A binder for this site on a CFEM domain-containing protein from Sordariomycetes faces a mixed chemical problem. The surface is mostly helical and rich in acidic side chains, with a few basic and hydrophobic ones among them and a short loop alongside. Polar groups there must give up water on binding, and need suitable partners in return.

The target sequence was: MQSNHLMIALLATLVAAQDLSGLPACSAQCFTTALPKSKCADTTDFHCLCASKAFIDDVKKCAVKACKTKEQDITLDWARNECHDAGVGI

The starting binder was a 119-residue nanobody: QVQLAETGGGLVQPGGARTLSCAASESIDDFVRMGWYRQAPGKPRELVAEINPYGYTNYGDSLKGRFTISRDNAANTVNLQMNNLAPEDTALYYCNARDLPGGRDVHYWGQGTQVTVSS

This is the structural model for those sequences.
């Protein structure tokens, strides 16, 4: 059963390659690691991701641990912008 | 005292192109994002484009595809390339820089540069 690994890897690769280029490296991993915790069927669905308190809290906690202060501010600003555009205030 | 200086405004014919440039008195990496807003006569100021230090961009809804924002770290400028200009693009264009010290939202504004699109 090889197809499931290819499907999962392709989705994760596409999300990481397309959605995260504007984040500091220290927080981009936080976003990727938290995606499964969102329980969203479509991990490119920012409306679902932003509405997931577990996902948002995990990204924030990870960024506080992994990033310097300015990078944390940039990460918060990025996330607020993406979520606002998806119709979910954070 | 952050200072932002816009250049590149002026008169342009419909269908034409123009590049606006914003020079900052501090490193452009010191802000969580920088961008361009515009205000046409009788209208509220609106977002045109913005960019963060890592290349994340956001555009105003009506401007997608015609305008491109970029950073030039060597020149310490944020630039707006405007293509296929139309009379409705006539406005005063402002550079903006945003910071978030301690979570507090702080904005800095330039004096603005006029772009006028007329035949």
């Amino acid at each position: 059963m090889q197809s499931n690994h290819l499907m999962i890897a392709l989705l994760a690769t596409l999300v990481a390659a397309q959605d995260l280029s504007g984040l500091p490296a220290c927080s981009a991993q936080c976003f990727t690691t938290a995606l499964p915790k969102s329980k969203c069927a479509d991990t490119t669905d920012f409306h679902c991701l932003c509405a997931s308190k577990a996902f948002i809290d995990d990204v924030k906690k990870c960024a506080v641990k992994a990033c310097k202060t300015k990078e944390q501010d940039i990460t918060l600003d990025w996330a607020r912008n993406e979520c606002h555009d998806a119709g979910v205030g954070i | 005292q952050v200072q932002l200086a816009e250049t590149g405004g002026g008169l342009v014919q419909p269908g034409g192109a123009r590049t606006l440039s914003c020079a900052a008195s501090e490193s452009i990496d010191d802000f969580v994002r920088m961008g361009w807003y515009r205000q046409a006569p009788g209208k509220p100021r609106e977002l045109v484009a913005e960019i963060n230090p890592y290349g994340y961009t956001n555009y105003g809804d009506s401007l997608k595809g015609r305008f491109t924002i970029s950073r030039d770290n060597a020149a310490n400028t944020v630039n707006l390339q405007m293509n296929n200009l139309a009379p409705e693009d006539t406005a005063l264009y402002y550079c903006n820089a945003r910071d978030l010290p301690g979570g507090r939202d702080v904005h800095y504004w330039g004096q603005g540069t006029q772009v006028t699109v007329s035949s």

Numbering runs sequentially along each chain, without an antibody scheme. All structures and binding outcomes here were computed, and none was measured.

In the starting model, the binder's CDR1 and CDR3 met the target's helical stretch from K70 to D77, while CDR2 reached the loop at G22 to P24 and helical residues as far as E82. Each variant was made from the best design so far, the baseline, and compared with it.

## Variant 1: CDR2 and CDR3

Introducing N52G and R98I was predicted to impair binding severely, and the complex could no longer be modelled reliably. The binder's N52 had hydrogen-bonded to the backbone of target G22, while R98 had grazed target D77. Losing either the amide or the positive charge could have mattered.

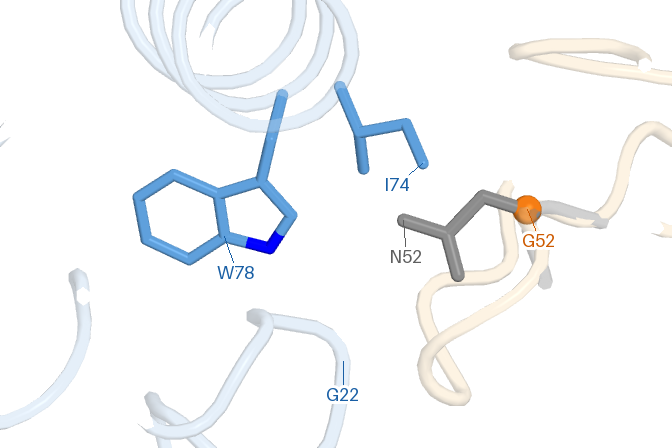
N52G laid onto the earlier pose near G22, I74 and W78, with the old side chain gray, the new one orange and target residues blue. Only one of the repeated predictions is pictured each time, with dashes for its possible hydrogen bonds; only those that persist from model to model count as bonds in the text.

## Variant 2: the aromatic ring at 54

The Y54K variant, in CDR2, was scored far below the baseline in predicted binding. The tyrosine had rested against target G22, L23, P24 and I74, and with lysine no credible pose emerged. A flexible, charged chain was probably a poor substitute for a broad ring on this largely nonpolar patch.

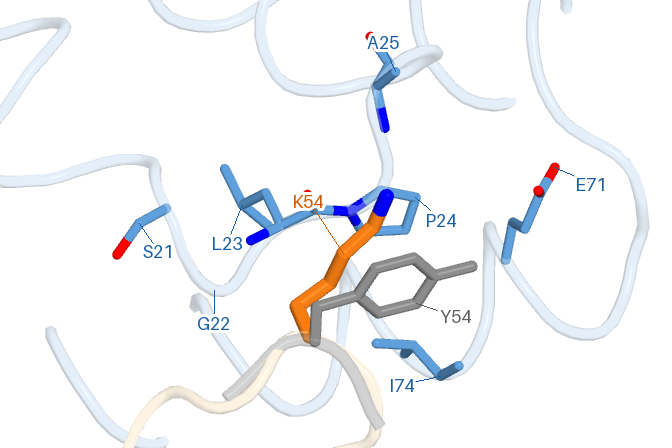
Y54K laid onto the earlier pose near target G22, L23, P24 and I74.

## Variant 3: two amides in CDR2

With E50Q and Y56N applied, predicted binding went up, and both were carried forward. Position 50 only brushed target N81 before and after. N56 kept the tyrosine's contact with target W78 and hydrogen bond to E82, but no longer lay against G22 or E82. Removing a negative charge near an acidic surface may have helped, though neither mutation was tested alone.

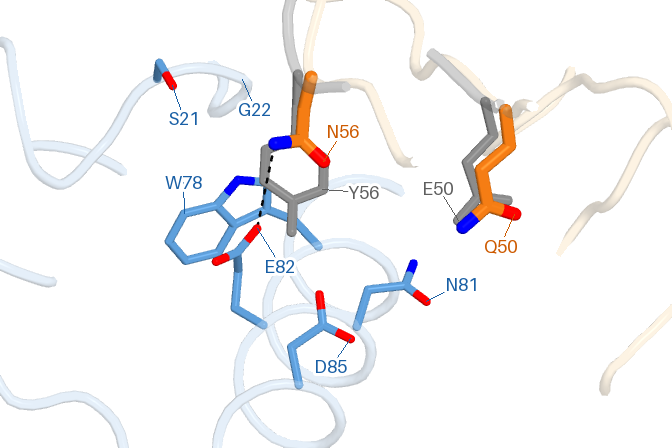
Y56N and E50Q near target W78, N81 and E82.

## Variant 4: position 33

Carrying R33P in CDR1, the binder was predicted to be greatly impaired, with no trustworthy pose. The arginine had lain against target D77 and formed a salt bridge with it. Proline cannot supply that charge, and may also have distorted the backbone.

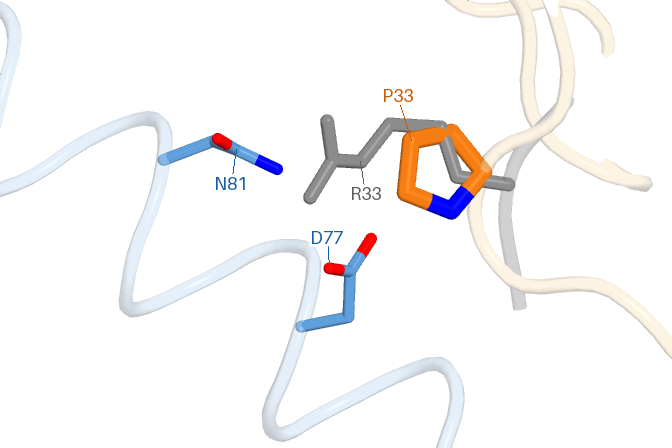
R33P laid onto the earlier pose near target D77 and N81.

## Variant 5: position 58

The N58R variant was predicted to bind more tightly than the baseline, and replaced it. This CDR2 asparagine had hardly reached target D85, whereas the longer, positive arginine formed a salt bridge there. The new pair apparently outweighed the loss of the hydrogen bond from binder N56 to target E82.

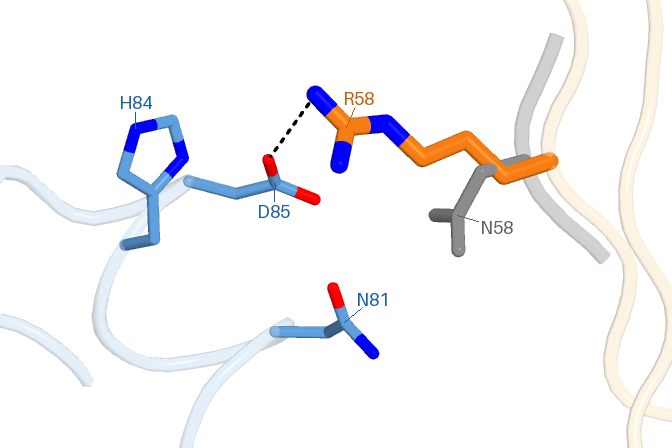
N58R near target N81, H84 and D85.

## Variant 6: all three loops

Together, R33H, P53V and G102E sharply weakened predicted binding and left the pose uncertain. R33 had engaged target D77 and, by then, N81; P53 had touched target I74; G102 had no stable partner. Histidine, shorter and mostly neutral, probably could not sustain the salt bridge, but the other mutations may have contributed.

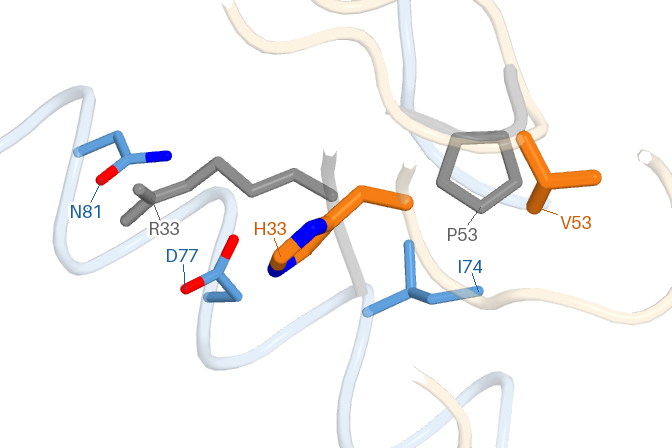
R33H and P53V near target I74, D77 and N81.

## Variant 7: position 103

The G103Q variant, in CDR3, was judged roughly equivalent in predicted binding, so the baseline stood. Glycine had skimmed target L76 and R80, and glutamine settled against L76. That added contact brought no evident gain.

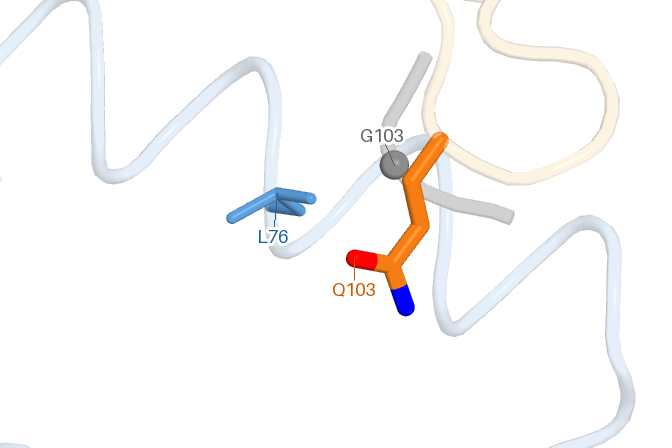
G103Q beside target L76.

## Variant 8: three charged residues

When D30Y, R58H and D99S were applied, predicted binding went down. Target K70 lost both a backbone hydrogen bond with D30 in CDR1 and a salt bridge with D99 in CDR3. At position 58, the salt bridge to target D85 became a hydrogen bond. New contacts from binder R33 and Q50 to target N81 apparently did not compensate, nor did removing the like-charge pairing of D99 with target D73.

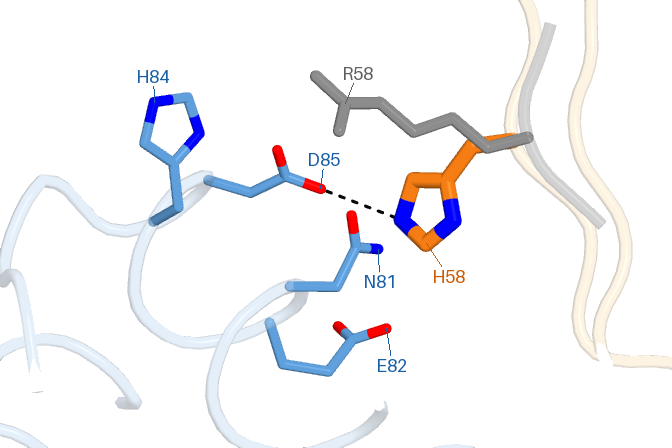
R58H near target N81, E82 and D85.

## Variant 9: positions 30 and 54

With D30N and Y54N, the binder was predicted to be much impaired and could not be placed with confidence. D30 had bonded to target K70 through backbone, which asparagine could in principle preserve. That made the loss of the Y54 ring from the target loop and I74 the likelier cause.

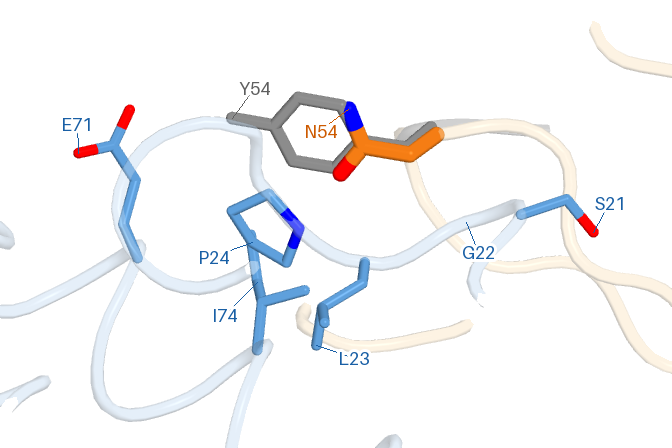
Y54N near target G22, L23, P24 and I74.

## Variant 10: larger residues in CDR3

The variant combining D99Y, L100Y and G102K was predicted to bind far less tightly than the baseline. Y100 hydrogen-bonded to target D77, but shifted from the leucine's contacts with L76 and D77 to D73 and D77. Neither Y99 nor K102 found a lasting partner. Target K70 again lost its links to positions 30 and 99, plausibly a large part of the cost.

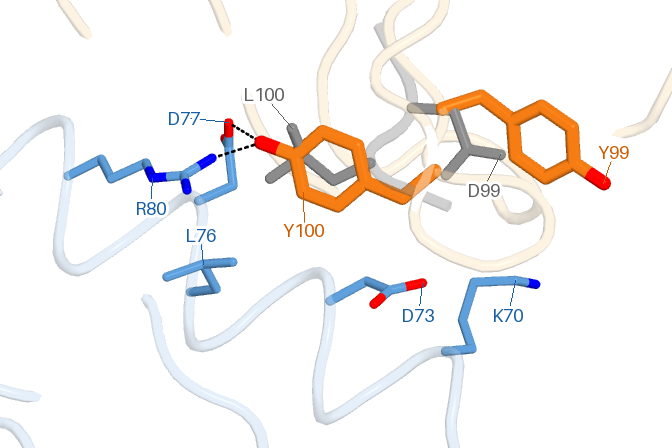
L100Y and D99Y near target K70, D73, L76 and D77.

## Variant 11: neighbours in CDR2

Introducing P53V and Y54G was predicted to damage binding badly, and no dependable pose remained. Both original residues had contacted target I74, with Y54 also covering the loop. The mutations removed the aromatic surface and probably loosened a turn that proline had stiffened.

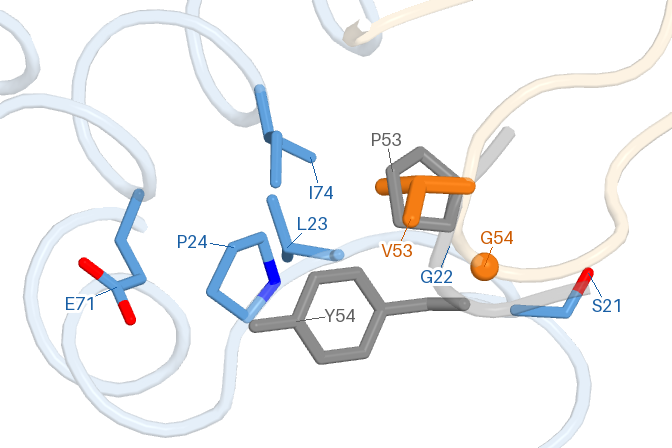
Y54G and P53V near target G22, P24 and I74.

## Variant 12: positions 56, 103 and 105

The N56R, G103Q and D105E variant scored better in predicted binding and became the baseline. N56 had contacted only target W78. R56 kept that contact, formed salt bridges with D19 and E82, and lay against S21, hydrogen-bonding to its side chain and backbone. In CDR3, Q103 met target L76, while position 105 stayed unengaged.

Elsewhere, binder Q50 gained a hydrogen bond to N81, R58 drew against D85, and Y54 lost touch with L23. Since G103Q alone had changed little, the arginine network was the likeliest explanation, although it was not isolated.

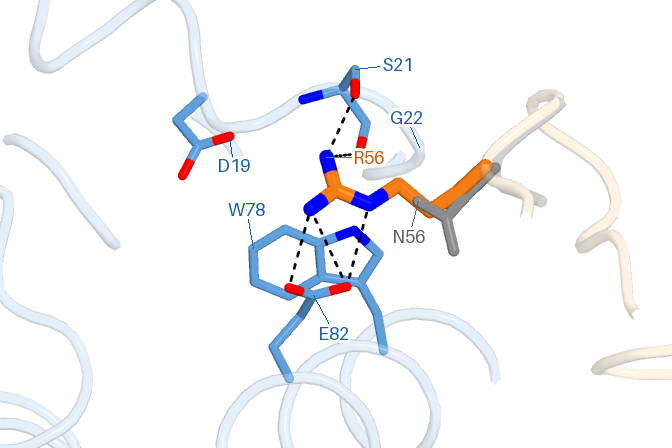
N56R near target D19, S21, W78 and E82.

## Variant 13: positions 54 and 99

With Y54S and D99P applied, predicted binding fell steeply and the model lost any convincing pose. Serine was too small to cover target G22, P24 and I74 as tyrosine had, and proline could not replace the salt bridge to target K70. Either loss might have been responsible.

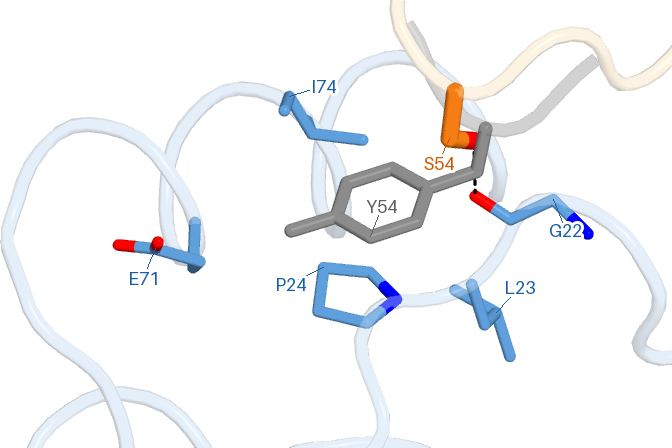
Y54S near target G22, P24 and I74.

## Variant 14: positions 52, 56 and 100

Carrying N52L, R56K and L100I, the binder fared far worse in predicted binding, without a reliable pose. Leucine lacked the amide that had bonded to target G22. Lysine kept the charge of R56 but not its broad hydrogen-bonding group, and isoleucine reshaped the side chain facing target D73, L76 and D77. Their separate effects remained unknown.

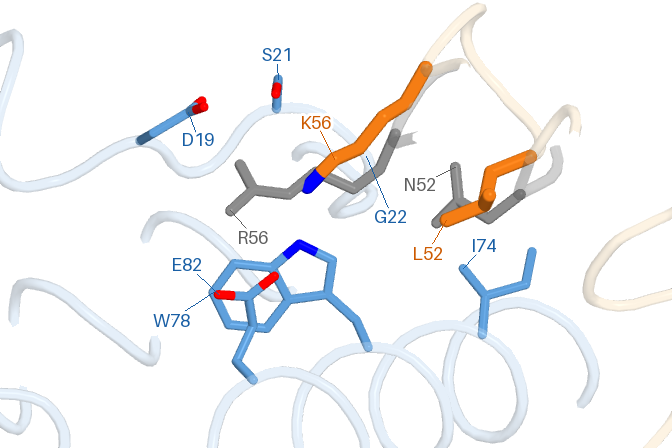
R56K and N52L near target D19, S21, G22 and E82.

## Variant 15: two rings and a lysine

The P53F, R56Y and Q103K variant was expected to bind much less tightly than the baseline. F53 reached target K70 as well as I74, and K103 added a salt bridge to D73 and a hydrogen bond to Q72. Y56 contacted target G22, W78 and E82, but gave up the arginine's salt bridges and its bonds to S21.

Binder D29 and R58 gained links to K70 and E82 respectively, while Y54 lost G22, D99 lost its K70 salt bridge and L100 lost D77. The new interactions seemed a poor trade for the established ones.

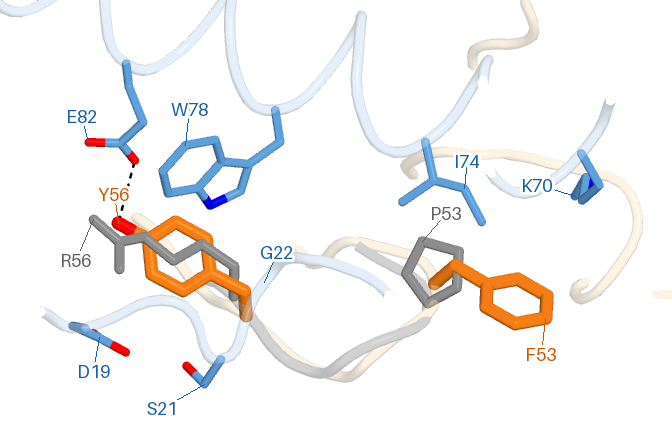
R56Y and P53F near target D19, S21, K70, I74 and E82.

## Variant 16: positions 33, 54 and 56

Introducing R33E, Y54H and R56H greatly impaired predicted binding, leaving no well-defined pose. Glutamate put a negative charge where arginine had paired with target D77. The histidines offered a smaller ring for the target loop and less reach and charge for D19 and E82. Any of these could have contributed.

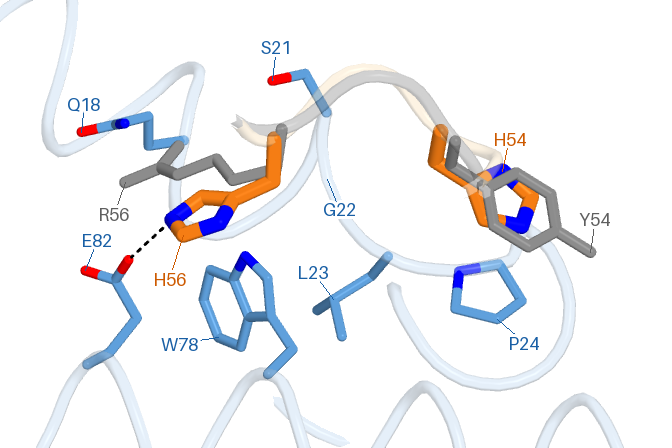
R56H and Y54H near target S21, G22, P24, W78 and E82.

## Variant 17: positions 53 and 100

The P53N and L100W variant was judged worse in predicted binding. N53 still touched target I74. W100 kept the leucine's partners, added target R80 and hydrogen-bonded to D77, while binder Q103 lost L76. These contacts did not clearly explain the decline, though crowding or lost proline rigidity was possible.

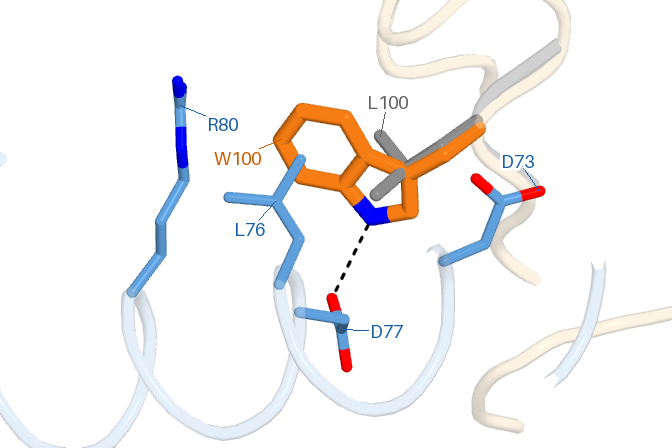
L100W near target D73, L76, D77 and R80.

## Variant 18: positions 53 and 99

When P53K and D99A were applied, predicted binding dropped markedly and no pose was convincing. Lysine brought a charge to the position facing hydrophobic target I74, and alanine removed the acid that had paired with target K70. Both were plausible liabilities.

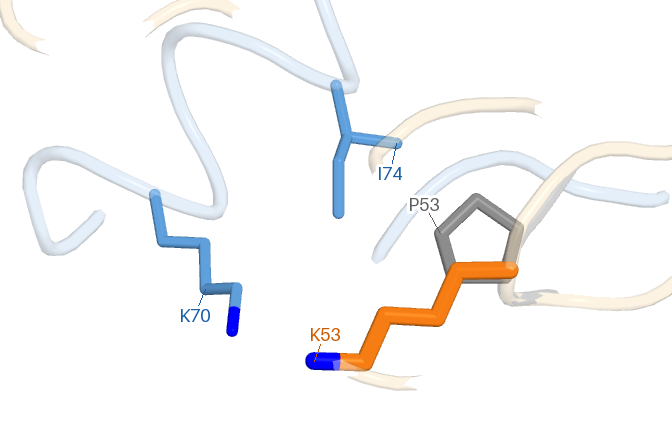
P53K near target K70 and I74.

## What this target asks of a binder

The best design was variant 12, carrying E50Q, Y56R, N58R, G103Q and D105E relative to the start. Its interface was modelled with confidence, and its predicted binding was far better than the starting binder's.

Its sequence was: QVQLAETGGGLVQPGGARTLSCAASESIDDFVRMGWYRQAPGKPRELVAQINPYGRTRYGDSLKGRFTISRDNAANTVNLQMNNLAPEDTALYYCNARDLPGQREVHYWGQGTQVTVSS

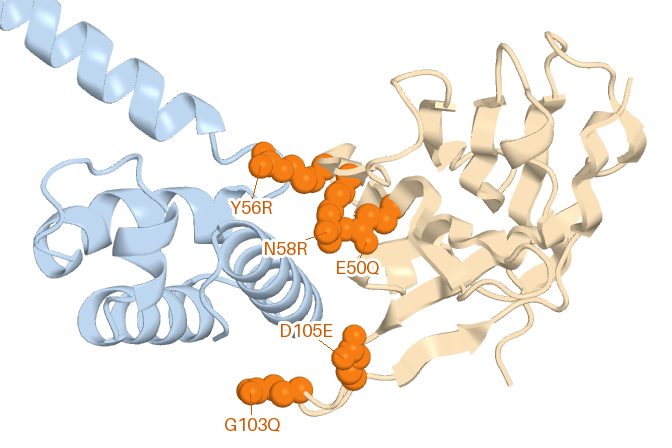
The final complex, with the target pale blue, the binder pale orange and side chains that differ from the start as orange spheres.

The predictions favored long, positive side chains facing the target's acids: binder R33 at D77, which R98 also bridged in the final model, R56 between D19 and E82, and R58 at D85. They also favored tyrosine at binder position 54, over target G22, P24 and I74. Single mutations supported the choices at 33, 54 and 58 most directly.

On evidence from combined mutations, they favored neutral Q50 near target N81, the N52 amide at G22, compact P53 at I74 and aliphatic L100 along the helix. They also favored keeping target K70 engaged through D99 and the backbone of D30.

The predictions argued against replacing R33 or Y54, putting bulky rings at position 100, or gaining contacts at the expense of existing salt bridges. Positive charge was favored where it had an acidic partner, and not on the nonpolar patch beneath Y54.